Reshaping a minibinder against a Corynebacterium DUF2877 protein

The target was a DUF2877 domain-containing protein from Corynebacterium: MYLRERTVIVRASLVRDDYEIHRHIGVSESLDLAELADVLATCFDLRDEQTPWHFTTTGRLPTSLRVETSRLDPQHLVGEYLGREHAGLNFHWGLWVFQLQTVETYPRDKETPVALCVGGSGSFLGSKFDLTAINAQLTGPDAIDQVLAEVNPEVGALIRRSGVTDLVPLLQAIDVRRECTVDAQVRARLEQLPLETEPRRREAFWACVLGLSCMGGSEMTDEIAGVLFAALGHSGQSGQTGQSAKPRQLCADSLSVLAQCVAAVAPVDRLDVYRVVLRGADAAG

The starting design was an 86-residue minibinder with three helices: MEFSEIFRELEKALKKLSDEYDDEDIREFERLLLAVFLFFILFMKRFEDKGGDEDEREKAERLFEEWFEQFLEWLEEYEERKEEEE

Structure prediction before any mutation:
């Protein structure tokens, strides 16, 4: 039995706007408050680095009166204040106040994203809510390079060319380097995928595997793969019906082998199959 | 299903799992949930770019519900494996 460090899902809301402007943010409980302030600045696009900021608690006296405390030490840890359900803090940025409330916590490890915006609404001071841009900035170029160095180089190249960098936190969460239970013979078959040689067909295979890694059905997989294929510029290339073939049709031979490997393991172990495929044969080596 | 309801269902599932399973098992379940949660966010963002087509919204909701049903079936098989180990 082992308890690990936790991710805290925090709802951050602008107090004076009926909480219509908000973000849901997953952060490691091991961040300090200064690091949390940087995450909040990214999520709300707080552009002026010279604007003073601080945190206060939203503590309740025994008489149910709410009392703001003095300014908190920025080196205190997020987990000290937000580590349990319904815990709260106020983040002050200039004259603006954002209420932070813990929604839930989850176990994490070193492969869990340190910070991730998982949703939101509303524009703050004219800055549109742009989830993709926020998460690209929270992930950062060093972390992107680090994650993509752990996968098959073709997967990394596909993600960079597509610009769908939201897949980077997905790959972190999947933890492609995790030790898995897949038999050596099955692993050897998986490491030879994809079988196709044409670049477009190989990219179709990777798009399908990334979709399969979300552990959904064939229709969900097709939707995810289609989004990737469109981002790569492959959609709408046909004046004929066959030229608009779905990604799965372009890599059917490889998907057949993959399906045989998936059928050879218990359903609870399917993610391990996709981990082996995504990291490839010792390419990181 | 509204987006806030999906998030609440994920929270309820994780709370139930934390009462019944070891942290390592829960982490694998959470990786699966996180993966689909990120897909749902990405997919819904493209809906907003298309101007909120009702057919596309209904498709996204159906796909998430189908995924969640598959997740529950996965959980049942995991529980069966765990019972056999007793």

The site on the target had a nonpolar stretch, including C214, M220 and I224, along with acidic residues such as D166, E219, E223 and D269 and the basic pair R178 and R275. The binder met it mainly through helices 2 and 3, while helix 1 lay near target V103 to Y106. All structures and binding outcomes described here came from a predictive model, not from measurement. Each candidate added replacements to the working design, the best binder up to that point, and was compared with it.

The first candidate combined E11R in helix 1 with F39H and F43W in helix 2, and was predicted to be very harmful. Binder E11 had rested against target V103 and E104, F39 against target C214 and I224, and F43 against target E223. The model could not place the new binder reliably. Polar histidine may have suited the nonpolar surface poorly, though the other replacements could also have been responsible.

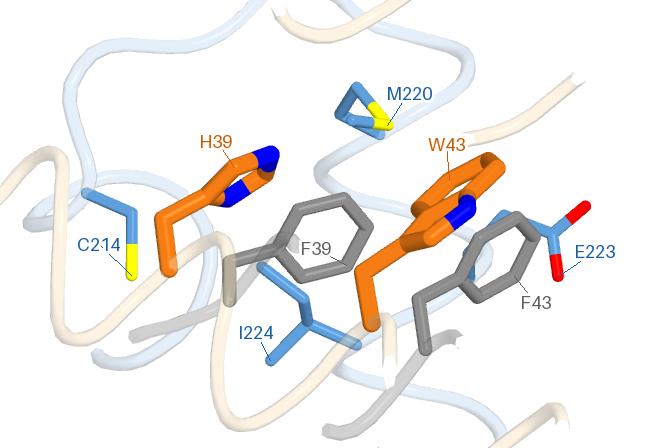
F39H and F43W beside target C214, M220, E223 and I224, with old side chains in gray, new ones in orange and target residues in blue. The close-ups each come from a single predicted structure, whose polar contacts are dashed; only those that persist from model to model count as bonds in the text.

D25K, L38Q and K45N, all in helix 2, made binding more likely, by the model. Binder D25 had lacked a steady partner, whereas K25 formed a salt bridge with target D269. Q38 kept the leucine's contacts with target L116 and P169, and position 45 remained peripheral. The new charge pair offered a plausible explanation, although it was not tested alone. All three replacements entered the working design.

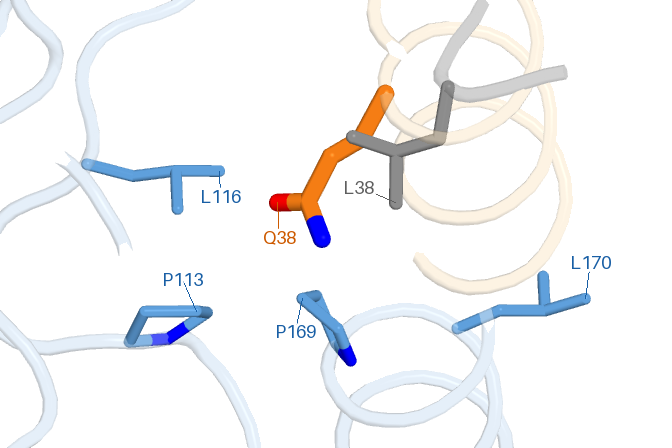
L38Q among target P113, L116, P169 and L170.

R31E, L42M and R46N in helix 2, with E77F in helix 3, were predicted to be harmless but no improvement. Binder R31 had sat near the like charges of target R178 and R275, and E31 paired with R178 in a shifted pose. However, a hydrogen bond to the target A173 backbone disappeared, as did the salt bridge from binder R46 to target D166. Positions 42 and 77 kept their partners. Gains and losses may have cancelled, and the working design stood.

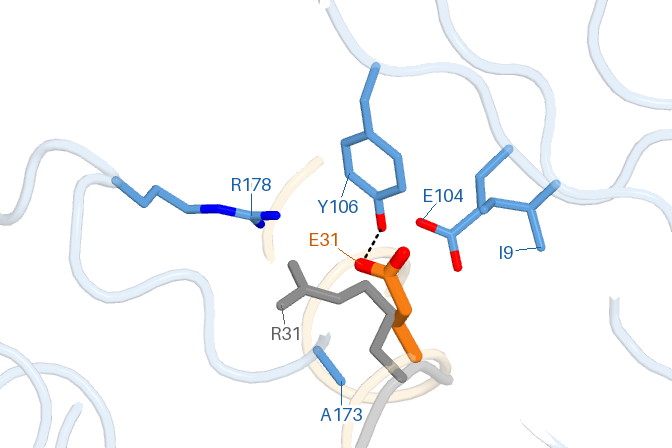
R31E near target Y106, A173 and R178, with the old binder laid onto the new pose.

With E11Q, K25L, E30D and R62P, the binder was less likely to bind, by the model, and the candidate was dropped. No dependable pose emerged. Binder E11 had touched target Y106 and E30 had only grazed target P107, but K25 and R62 had formed salt bridges with target D269 and E219. Besides removing a charge, proline may have distorted helix 3, since it cannot donate a backbone hydrogen bond.

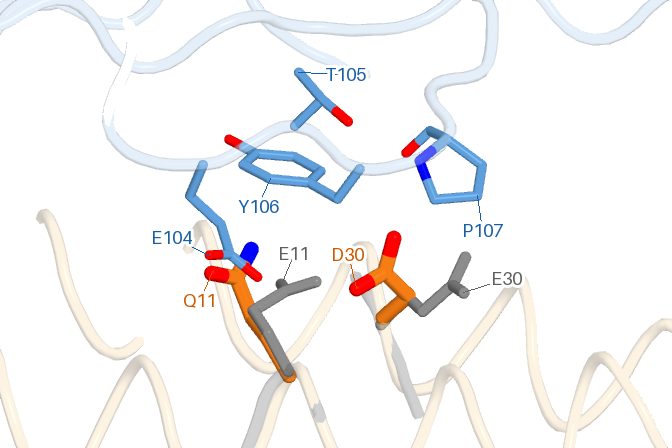
E11Q and E30D near target E104 to P107, with the candidate laid onto the earlier design's pose.

The model judged K25Q, R27L and L63A strongly harmful, so they were discarded. Binder K25 had paired with target D269, R27 had hydrogen-bonded to target Y2, and L63 in helix 3 had leaned on target E219 and M220. The new contacts were too uncertain to read, but alanine was perhaps too short to cover that surface.

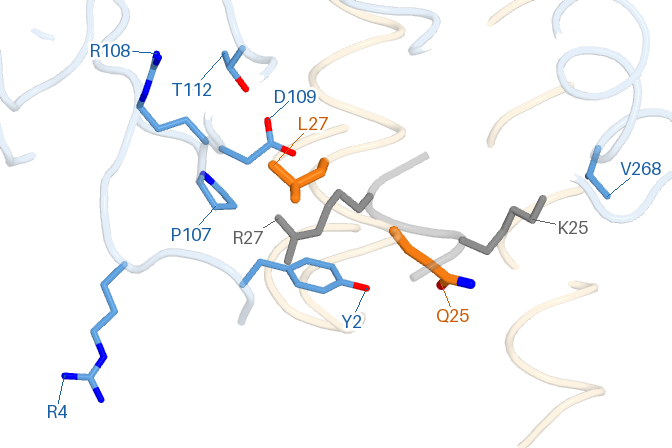
R27L and K25Q with target Y2, R4, D109 and V268.

S4Y, E28Q and W74M, one in each helix, left the predicted likelihood of binding about the same and were not adopted. Y4 reached target V103. Q28 traded a salt bridge with target R275 for a hydrogen bond, while removing a negative charge near target D272. M74 held on to target P267 and V268 but lost M215.

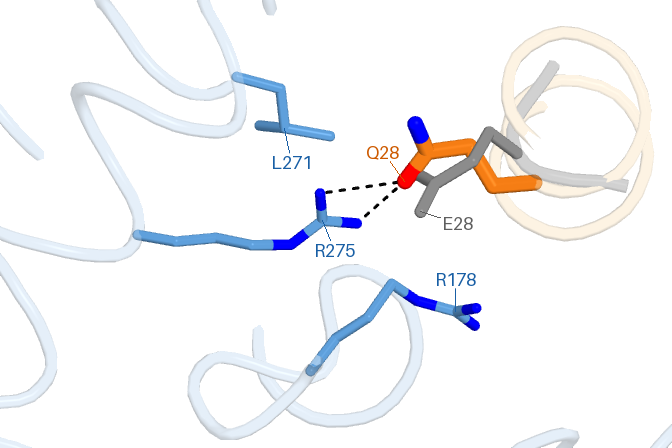
E28Q beside target R178, L271 and R275.

A candidate carrying F39Y, R62K and W67L was far less likely to bind, by the model, and was set aside. Its placement was unresolved. Binder F39 had nestled among target L167, C214 and I224, where a tyrosine hydroxyl might be costly to bury. W67 in helix 3 had hydrogen-bonded to the target backbone at C214 and M215, which a leucine side chain cannot do. K62 preserved the charge that had paired with target E219.

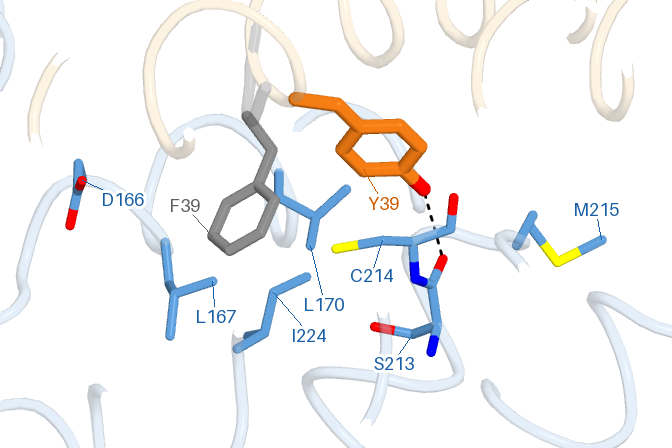
F39Y among target L167, L170, C214 and I224.

I41V in helix 2, with K59E, R62G and L63Q in helix 3, was predicted to do substantial harm and was rejected. Binder I41 had touched target L131, K59 and R62 had paired with target E223 and E219, and L63 had covered target M220. No trustworthy pose remained to inspect. Facing those acids with a glutamate was probably unfavorable, and glycine may have loosened the helix.

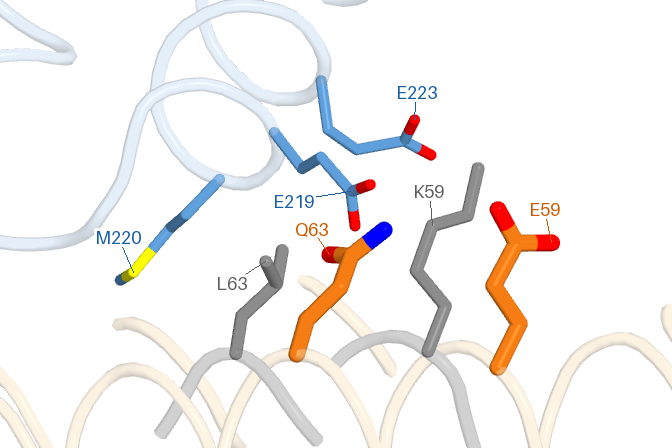
L63Q and K59E opposite target E219, M220 and E223.

R31N, L34K and L63V were predicted to be harmful, leaving the working design unchanged. N31 only brushed target A173, giving up the arginine's backbone hydrogen bond there and its contact with target D109. Position 34 went from marginal contacts to no steady partner, while V63 still met target E219 and M220. The pose shifted and binder Q38 lost target L116, so the cost may have been spread across the interface.

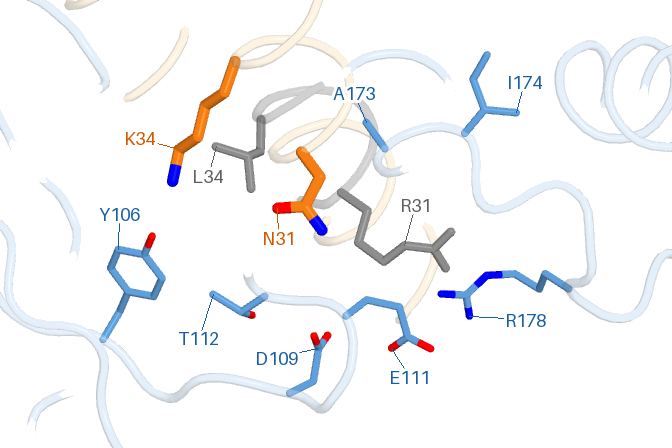
R31N and L34K near target Y106, D109, T112 and A173.

Next came E11A, K25A, R27A and R46N, which made binding less likely, by the model, and were not kept. A11 still touched target E104 and Y106, but the other three replacements removed salt bridges to target D269 and D166 and the hydrogen bond to target Y2. Stripping several positive charges from helix 2 probably suited this largely acidic site poorly.

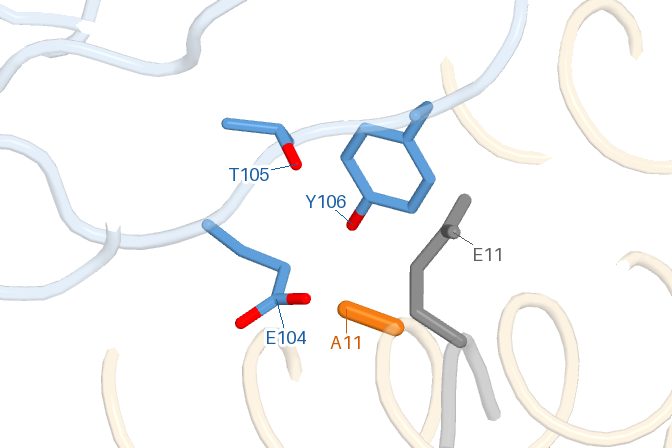
E11A beside target E104, T105 and Y106.

R31H, F39V and R46N were predicted to be harmless, without earning a place in the working design. In a shifted pose, H31 lay against target A173, and N46 lacked the bridge to target D166. V39 lost target L167 but still reached C214 and I224, suggesting that a nonpolar side chain could serve there without an aromatic ring.

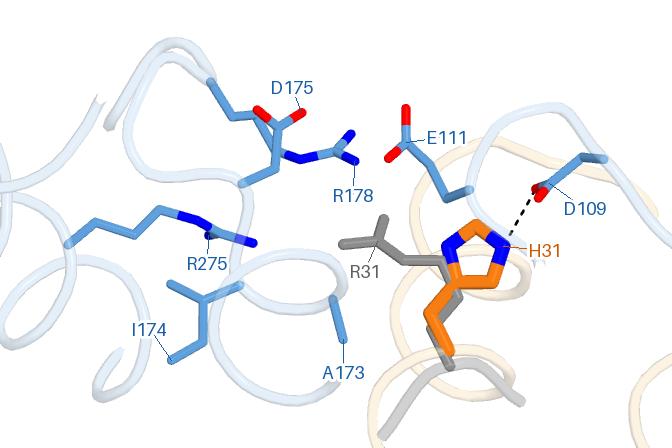
R31H among target D109, A173, R178 and R275.

D22V in a loop, with E28D and F39S in helix 2, came out as harmful in the prediction and was discarded. Position 22 had no steady contact before or after, and D28 formed salt bridges with target R178 and R275. S39, however, lost hold of target L167, C214 and I224. Leaving this nonpolar patch to a small polar residue seemed the likeliest cause.

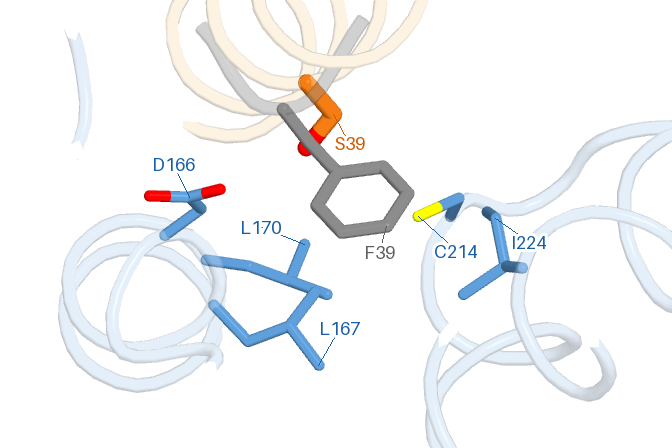
F39S with target L167, L170, C214 and I224.

After E24V, K25L and L42F, the binder was about as likely to bind as before, by the model, and the working design stayed. Position 24 still skimmed target R178, and L25 gave up the bridge to target D269. F42 kept target D166 while exchanging L131 for V164 and V227. Either the bridge was dispensable or the added nonpolar contact made up for it.

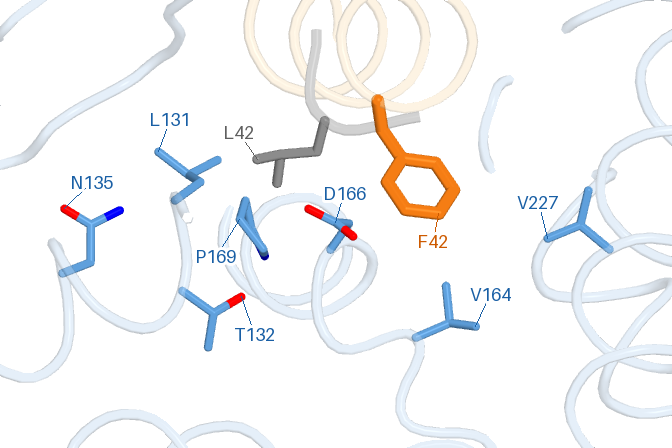
L42F among target L131, V164, D166 and V227.

S4Y, F39L and L42A were predicted to be helpful. The binder shifted, and Y4 met target H24, where serine had had no steady partner. L39 lay against target D166 and L167, leaving C214 and I224, while A42 kept target D166 and released L131. Binder K25 also gained a hydrogen bond to the target V268 backbone. Smaller nonpolar side chains may have let helix 2 settle differently, and all three replacements were carried forward.

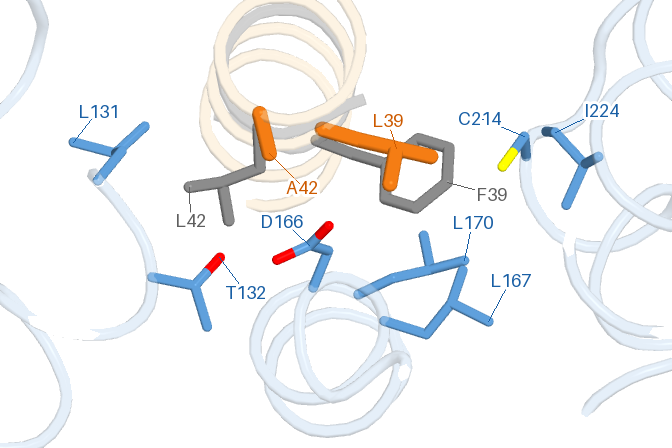
F39L and L42A near target L131, D166, L167, C214 and I224.

E28Q and F47A in helix 2, with L63I and W67S in helix 3, made binding more likely, by the model. Binder W67 had touched target M220 and hydrogen-bonded to the C214 backbone, whereas S67 bonded to the target backbone at G216. Q28 replaced salt bridges with a contact to target R178 and a hydrogen bond to R275. I63 kept the leucine's partners, and A47 lost only a faint contact with target E223. Removing bulky rings may have allowed a closer fit, since binder V36 and L39 now reached target M220 and I224. This candidate became the working design.

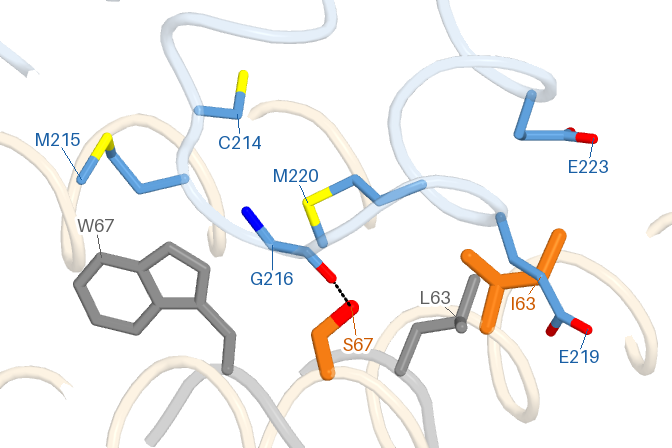
L63I and W67S beside target C214, G216, E219, M220 and E223.

D49L in helix 2, D53S in a loop and W74M in helix 3 were predicted to be neutral and were not adopted. L49 exchanged a salt bridge with target K128 for simple contact with K128 and D130. Position 53 still had no steady partner. M74 added target P267 to its contact with V268, while binder Q70 lost target G216 and G217, perhaps an even trade.

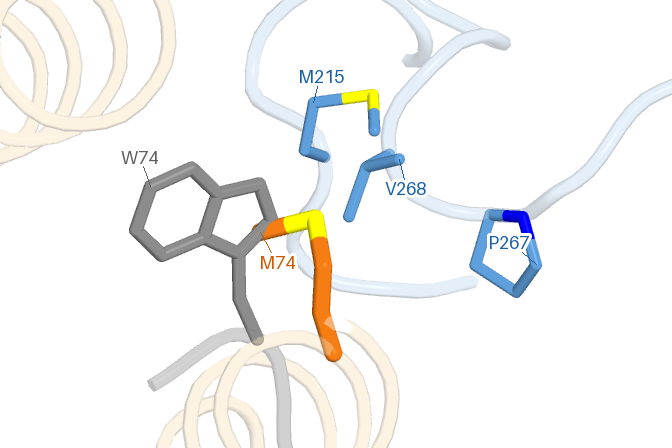
W74M near target M215, P267 and V268.

The best design overall carried S4Y, D25K, E28Q, L38Q, F39L, L42A, K45N, F47A, L63I and W67S. By the model, it was far more likely to bind than the starting design, and its interface was confidently predicted. Its sequence was: MEFYEIFRELEKALKKLSDEYDDEKIRQFERLLLAVFQLFIAFMNRAEDKGGDEDEREKAERIFEESFEQFLEWLEEYEERKEEEE

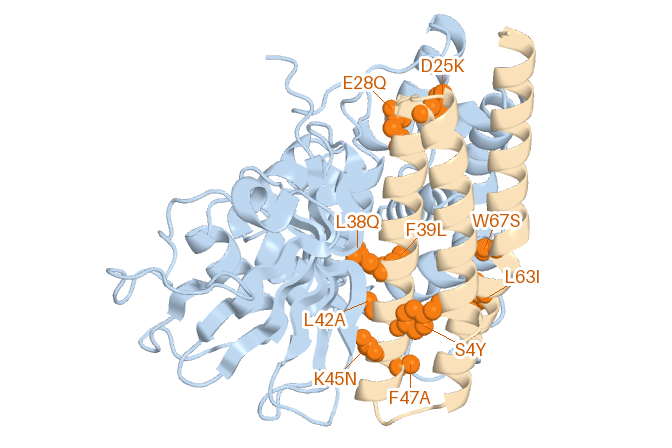
The whole final complex, with the target in pale blue, the binder in pale orange and side chains that differ from the start as orange spheres.

For this target, the predictions favored a nonpolar center, with binder V36, L39, F40, F43, I63 and F71 covering the surface around target C214, M220 and I224. Position 39 accepted leucine, valine or phenylalanine, and position 63 did best with leucine or isoleucine. Position 67 appeared to need a side chain able to hydrogen-bond to the target backbone, whereas position 42 tolerated nonpolar residues from alanine to phenylalanine.

Around that center, the predictions favored positive charges facing target acids: binder K25 and R81 toward D269, R27 and R31 toward D109, K59 toward E223 and R62 toward E219. Binder R46 also paired with target D166, though it, K25 and R31 were each replaceable in some combinations. Glutamine or glutamate at binder position 28 suited target R275. Because replacements always came in groups, the cautions remained inferences, but the predictions argued against polar groups at binder position 39, short or polar side chains at 63, and giving up E11, R27 or R62.